A nanobody against a DUF2846 domain-containing protein

A tryptophan on one strand of the target, a DUF2846 domain-containing protein from Azonexaceae, marks this site. Acidic and hydrophobic residues line the adjacent strand, and a nearby loop carries asparagine, serine and arginine. All structures and binding outcomes here were computed, not measured.

Target: MRSLLVAAAVLTVTGCANVPMGDPARSAEIKKFEPKSELAQIYVCRNSRTMGMGIRPDVELDGKQVAIIPRSTYLYQEVKPGTHTLVVKTLEHDSKMPFTIAAGEQKFFQTWISLGVLSGWGIIDEIDPKAGKECVTAGELLETAQR

Starting nanobody: QVQLVESGGGLVQAGGSLRLSCAASGNISGAYLRGWYRQTPGSQRELVATIGYLRPGDAGNTNYVDSVKGRFTISGDNAKNTVYLQMSSLKPEDTAVYYCNLVLANRRRGTAYDYWGQGTQVTVSS

This is the structural model for those sequences.
């Protein structure tokens, strides 16, 4: 009797430091973009643009780190209605994005890398929901830090 | 096809002001970021300022390199598909070719297209 026990070797030859990724099943649910009546929902997305692809900004919400955002990923947060601030932090620059959001509202933000003086800058801005949903749908969900 | 045309450069004395304009033609549906960069001979093109693409009724988020904060202001006029750079308190070290940049999403591939203008010369005499 032959035994074909092939140990599945996960060959991750990326050579890049990986960031914590979220559950794909949760990502599929989040990508339905269903509003929540008591809470507000935010999405921060980074598309697959190759400029600065090795730069991974820190994302903070209201002063607390939420995730590190590599290209082709997004993060999702449910927040209380009111005023909040997102910050995208890179070596040379912190890009601040204050915003106000209502209950049941969804807001979409995009981050990307621009040329800086010595390295790249992480830039963040709010984008319209249609463009935001397209970016999120193309990306992978990040695991986010919570308190 | 998207084309960007800068204007408003020129020679100005130190302490003076200039307003650069960048008009976009063509279909800019999917744009999400605009910027001004500058370049001196023998150097890399460097970021000066960015502004997000405005949603109706919303001003885009802005970022500035430290050397121009408080002196330069980036703004947009969506009705004219135009972005501006108001430059005040100009210094000789602001002398450069200024380029406008527009970033559009490539939704099919999840990437972006960068479009650049031809550049406009700004010369600040001492």
């Amino acid at each position: 009797m032959r035994s074909l026990l092939v140990a599945a070797a996960v060959l991750t030859v990326t050579g890049c430091a990986n960031v914590p990724m979220g559950d794909p099943a949760r990502s599929a649910e989040i990508k339905k973009f269903e509003p929540k009546s008591e809470l507000a929902q935010i999405y921060v997305c980074r598309n697959s643009r190759t400029m600065g692809m090795g730069i991974r900004p820190d994302v903070e919400l209201d002063g607390k780190q939420v995730a590190i955002i590599p290209r082709s990923t997004y993060l999702y947060q449910e927040v209380k209605p009111g005023t909040h601030t997102l910050v995208v932090k890179t070596l040379e620059h912190d890009s601040k994005m204050p915003f106000t959001i209502a209950a049941g509202e969804q807001k979409f933000f995009q981050t990307w890398i621009s040329l800086g003086v010595l390295s790249g800058w992480g830039i963040i801005d709010e984008i319209d929901p249609k463009a935001g949903k397209e970016c999120v749908t193309a990306g992978e969900l990040l695991e986010t830090a919570q308190r | 096809q998207v084309q960007l045309v800068e204007s408003g450069g020129g020679l100005v004395q130190a302490g003076g002001s200039l307003r650069l304009s960048c008009a976009a033609s063509g279909n800019i549906s999917g744009a999400y970021l605009r910027g001004w960069y500058r370049q001196t001979p023998g150097s890399q093109r460097e970021l000066v300022a960015t502004i997000g693409y405005l949603r109706p009724g919303d001003a885009g988020n802005t970022n500035y390199v430290d050397s121009v904060k408080g002196r330069f202001t980036i703004s947009g006029d969506n009705a004219k598909n135009t972005v501006y750079l108001q430059m005040s308190s100009l210094k000789p070290e602001d002398t450069a070719v200024y380029y406008c940049n527009l970033v559009l999403a490539n939704r099919r591939r999840g990437t972006a297209y960068d479009y650049w203008g031809q550049g406009t010369q700004v010369t600040v005499s001492s």

Numbering runs sequentially along each chain, not by an antibody scheme.

The first step changed the binder's Gly52 to Leu in CDR2, where the glycine grazed the target's Asp125. With this mutation, binding was predicted to be compromised. No reliable pose emerged, perhaps because the position lacked room for a side chain.

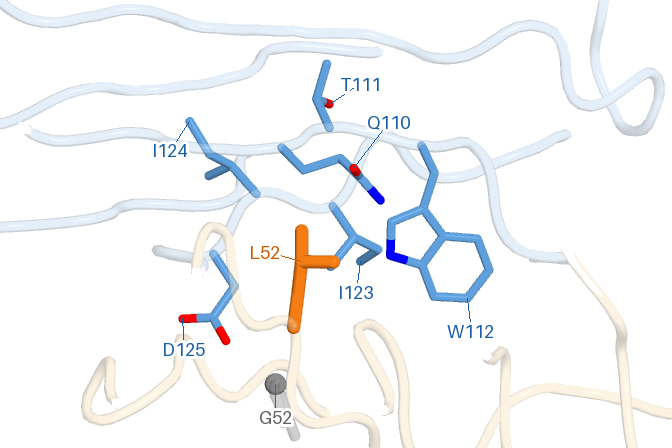
Gly52 to Leu overlaid on the starting pose near target Trp112 and Asp125, with the old side chain gray, the new one orange and target residues blue. Throughout, dashed lines are the polar contacts of just the one model drawn; some don't hold up in repeat predictions, and the text doesn't count them.

Next came Tyr53 to Asp, at another CDR2 residue that brushed target Asp125. The variant was expected to be less able to bind. Its placement was uncertain, and a new negative charge near target Asp125 and Glu126 may have been repelled.

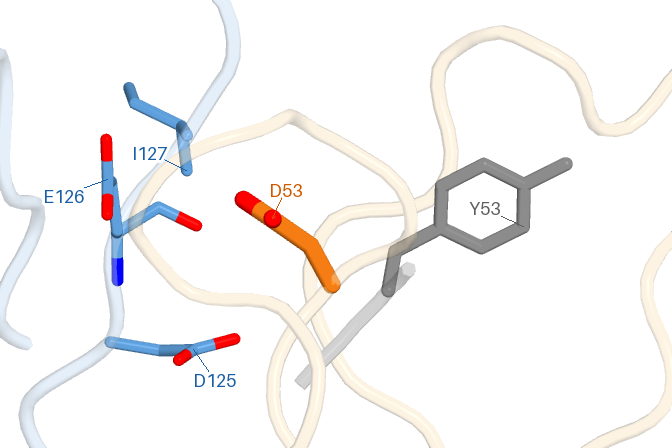
Tyr53 to Asp overlaid on the starting pose, with target Asp125, Glu126 and Ile127.

Arg55 to Tyr replaced a CDR2 arginine that lay against target Glu126 in a salt bridge, though also near the target's positive Lys107. Predicted affinity was lower than that of the current lead, still the starting design. The model found no dependable pose, and losing the charge pair plausibly outweighed any relief from repulsion.

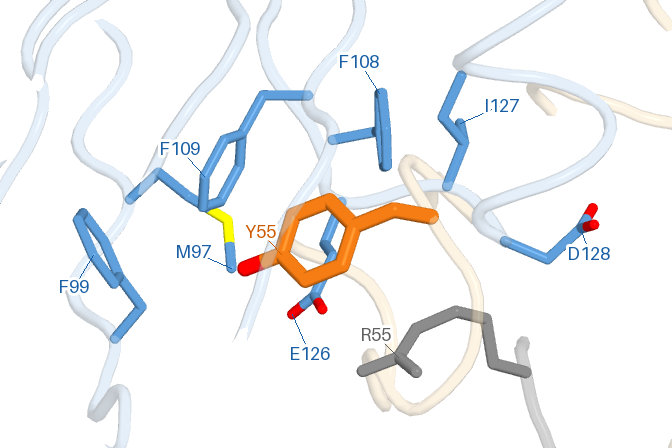
Arg55 to Tyr overlaid on the starting pose, with target Phe108, Glu126 and Asp128.

Gly52 to Ala put just a methyl group at the position skimming target Asp125. The complex was predicted to hold less tightly than the lead's. It had no settled pose, suggesting either very little space or a backbone shape that needed glycine.

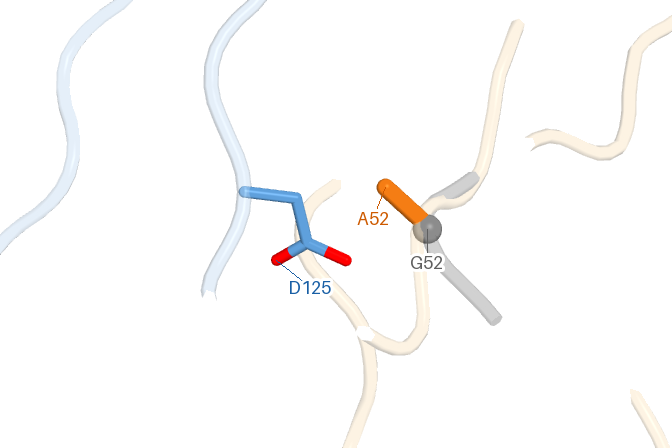
Gly52 to Ala overlaid on the starting pose beside target Asp125.

Gly52 to Asp brought an acid to the same spot by target Asp125. Binding was expected to suffer, and the pose was again unresolved. Repulsion may have contributed, but a need for glycine would explain all three substitutions.

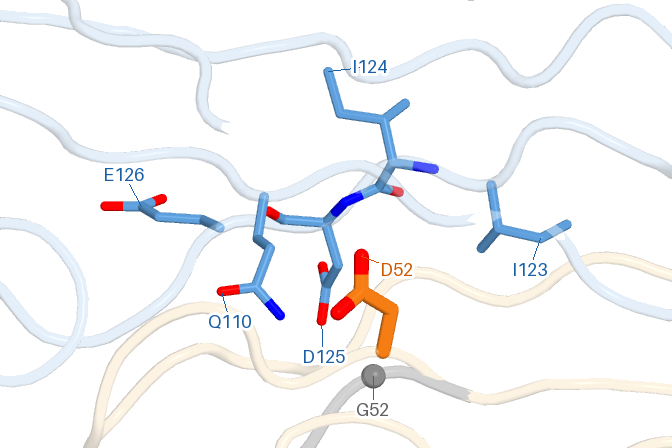
Gly52 to Asp overlaid on the starting pose, with target Ile124, Asp125 and Glu126.

In CDR3, Thr111 to Lys altered a residue resting on target Ser48. This was expected to leave the binder less able to bind. No trustworthy pose resulted, possibly because the long, positive lysine sat poorly near target Arg49.

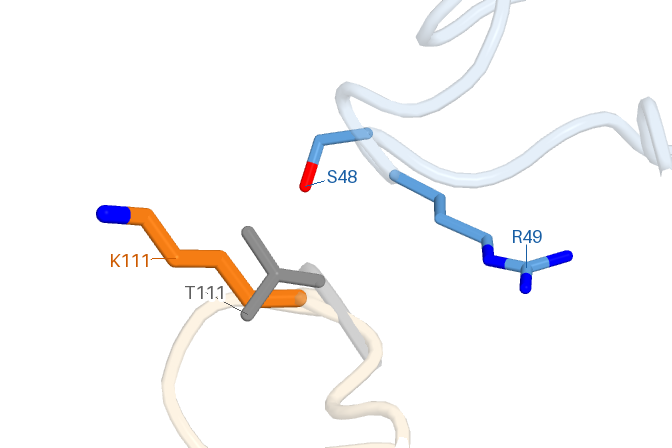
Thr111 to Lys with target Ser48 and Arg49.

Leu33 to Tyr enlarged a CDR1 side chain that leaned on target Trp112. The variant's computed affinity fell below the lead's. It could not be placed with confidence, and the ring may have been too bulky for the space beside the tryptophan.

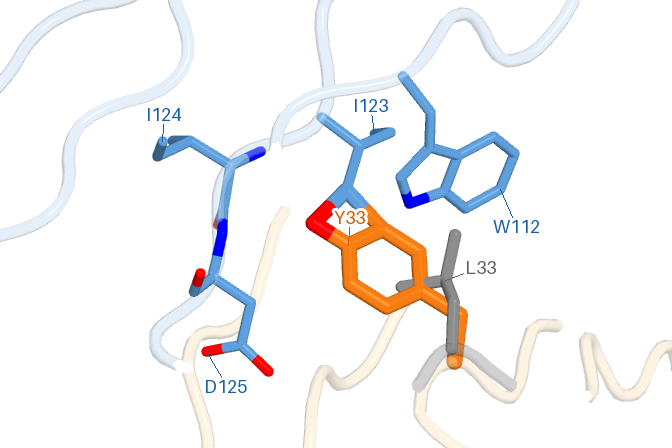
Leu33 to Tyr with target Trp112, Ile123 and Asp125.

Asp58 to Glu lengthened a CDR2 acid lying close to the like-charged target Glu126. The modelled complex bound less tightly than the lead's. Its pose was indefinite, though the longer side chain could have brought the charges closer.

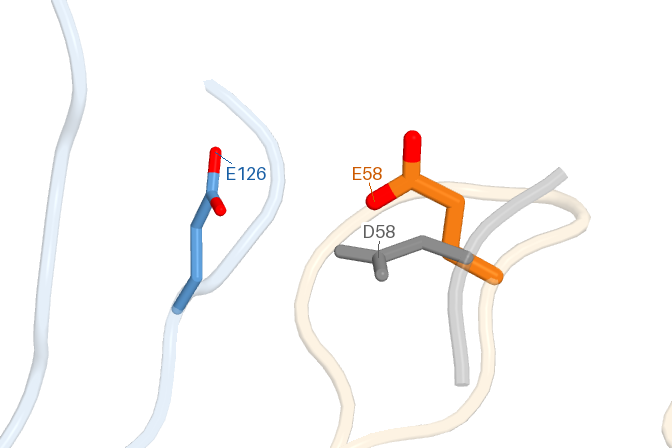
Asp58 to Glu overlaid on the starting pose beside target Glu126.

Asp114 to Asn neutralized the CDR3 residue that formed a salt bridge with target Arg49. Binding was predicted to weaken. No convincing pose remained, and since asparagine is similar in shape, the charge was probably what mattered.

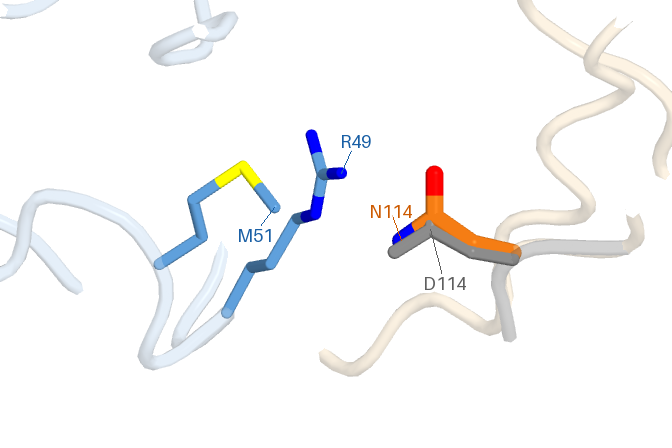
Asp114 to Asn overlaid on the starting pose, with target Arg49 and Met51.

Ala112 to Met extended a CDR3 residue in light contact with target Asn47 and Arg49. The variant was predicted to bind less well. Its position on the target was unclear, and methionine may have crowded that loop.

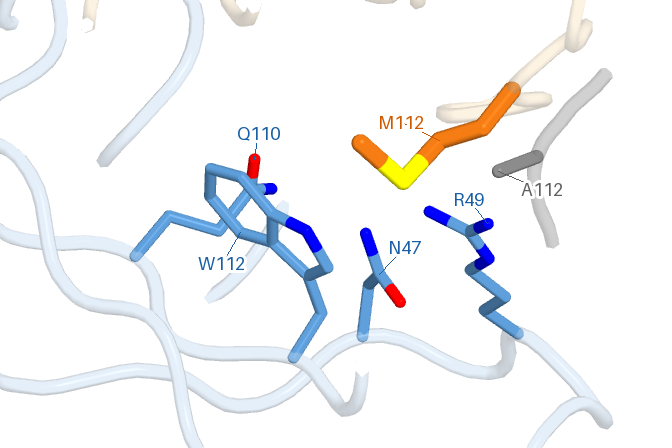
Binder Ala112 to Met with target Asn47, Arg49, Gln110 and Trp112.

Arg107 to Gln changed a CDR3 residue lying against Glu134 on a target helix. Predicted affinity was higher, and the variant became the current lead. Gln107 hydrogen-bonded to target Gln110, which a shorter, neutral amide may have reached more comfortably. Elsewhere, binder Tyr32 lost its hydrogen bond to target Asn47 and its packing on Gln110, while binder Asp58 no longer sat near target Glu126.

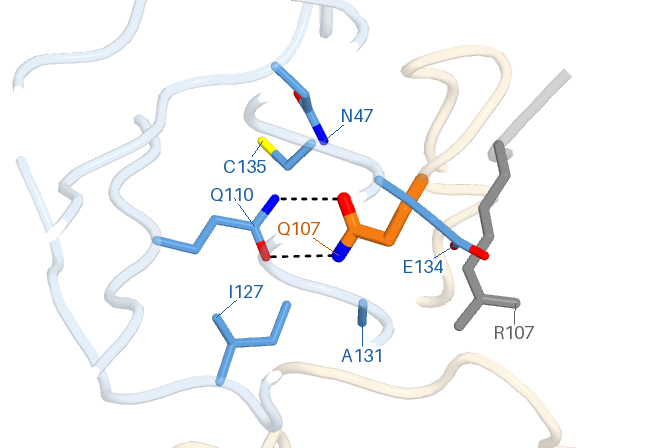
Arg107 to Gln with target Gln110, Ala131, Glu134 and Cys135.

On that new lead, Gly110 to Asn added a side chain to a CDR3 residue whose backbone hydrogen-bonded to target Ser48 and Arg49. The complex was predicted to bind far more tightly, and this variant took over as lead. Asn110 gave up the Arg49 bond but kept the one to Ser48. It added hydrogen bonds to target Ser72 and the Ser48 backbone, and nestled against Ser48 and Ala138. A small amide seemed well suited to bridging these polar groups. Binder Tyr53 also gained hydrogen bonds to target Asp125 and Asp128 and contact with Ile127.

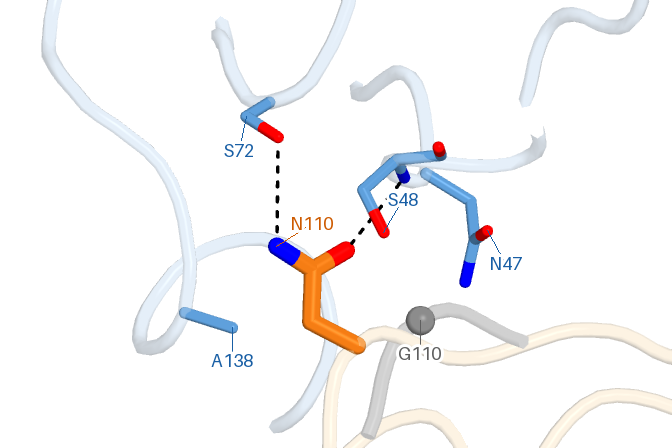
Binder Gly110 to Asn with target Asn47, Ser48, Ser72 and Ala138.

Asp114 to Tyr put an aromatic ring in place of the binder's salt bridge to target Arg49. Binding was predicted to be severely compromised relative to the current lead. The nanobody adopted another pose, with Tyr114 against target Leu115, Gly116 and Trp121 and hydrogen-bonded to the Leu115 backbone. These contacts apparently could not replace the charge pair.

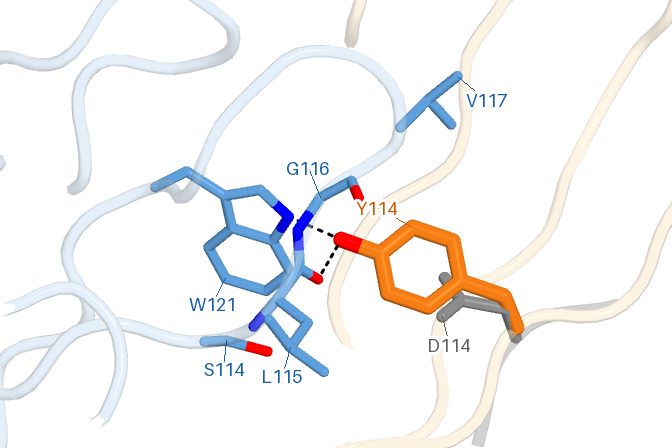
Asp114 to Tyr with the old binder overlaid on the new pose, showing target Leu115, Gly116 and Trp121.

Asp114 to Val exchanged the same partner of target Arg49 for a small hydrophobic residue. This was expected to leave the binder much less able to bind. The pose shifted here too, bringing Val114 onto target Trp121. Together, the substitutions at this position suggested that the salt bridge anchored the nanobody's orientation.

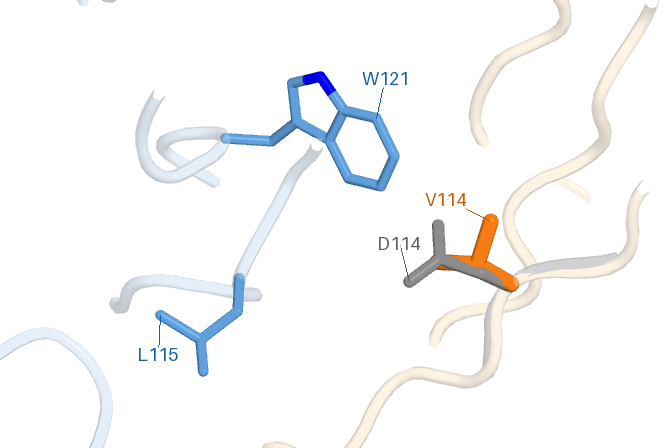
Asp114 to Val with the old binder overlaid on the new pose, showing target Leu115 and Trp121.

Leu33 to Asn made polar the CDR1 residue that now touched target Trp112 and Ile123. Computed affinity rose, and the mutation joined the two already in the lead. Asn33 left Ile123, stayed against Trp112 and hydrogen-bonded to target Asp125. Unlike tyrosine, it offered a donor without extra bulk, which may explain the difference. Binder Tyr32 regained target Gln110 but lost Ile127 and Ala131, binder Arg45 reached target Leu115, and binder Tyr53 lost its backbone bond to Asp125.

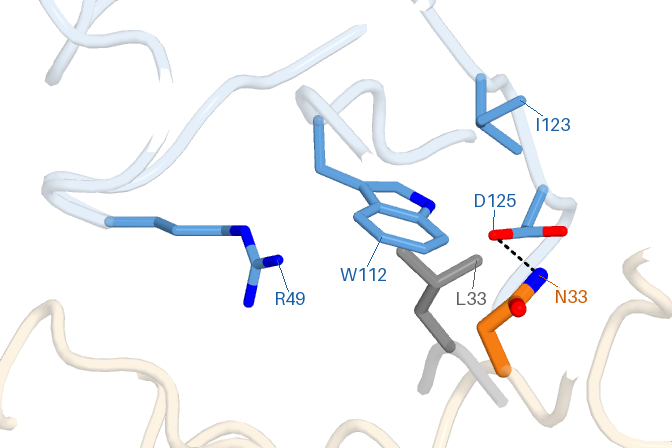
Leu33 to Asn with target Trp112, Ile123 and Asp125.

Ile51 to Thr changed a CDR2 residue with no persistent target contact. The modelled complex bound far less tightly than the current lead's. Thr51 made no lasting contact either, yet binder Asn33 lost its hold on target Asp125 and binder Asn61 its bond to the Lys96 backbone. A new backbone bond between binder Asn110 and target Ser48 did not compensate. Isoleucine may have supported the binding loops from within the nanobody.

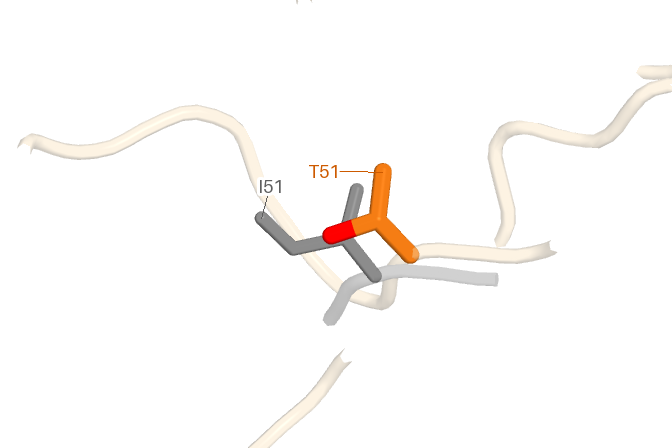
Ile51 to Thr, with no target residue close enough to be drawn.

The best design overall carried Leu33 to Asn, Arg107 to Gln and Gly110 to Asn. It had a confidently modelled interface and was predicted to bind far better than the start.

Final nanobody: QVQLVESGGGLVQAGGSLRLSCAASGNISGAYNRGWYRQTPGSQRELVATIGYLRPGDAGNTNYVDSVKGRFTISGDNAKNTVYLQMSSLKPEDTAVYYCNLVLANQRRNTAYDYWGQGTQVTVSS

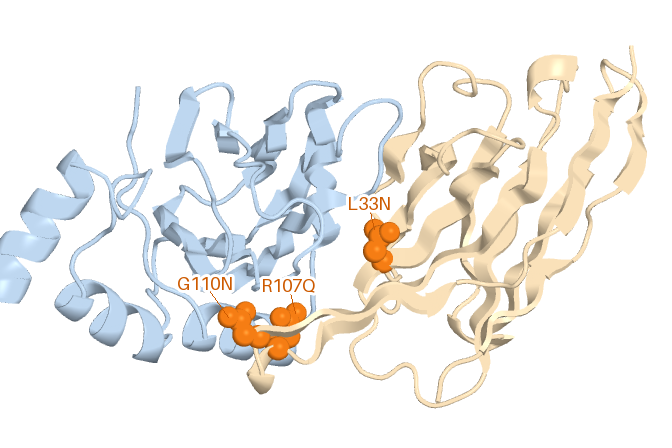
The final complex, with the target pale blue, the binder pale orange and side chains that differ from the start as orange spheres.

For this target, the predictions favored compact amides placed by polar partners: binder Asn110 at target Ser48 and Ser72, binder Gln107 at target Gln110, and binder Asn33 at target Asp125 beside Trp112. They also favored an acid at binder position 114, paired with target Arg49. The rest of the modelled interface, not tested by mutation, included binder Tyr32 and Val103 on target Trp112, binder Tyr37, Arg45 and Trp116 on target Leu115, and binder Leu47 and Val65 on target Trp121. Binder Asn61 and Asn63 added hydrogen bonds along the target's strands.

In the binder, the predictions favored keeping Gly52 and the indirectly acting Ile51. They argued against neutralizing Asp114, against the larger side chains tried at 33, 58, 111 and 112, and against an acid at 53 or a tyrosine at 55 near the target's acidic stretch. Apart from those at 51 and 114, these cautions came only from tests on the starting design.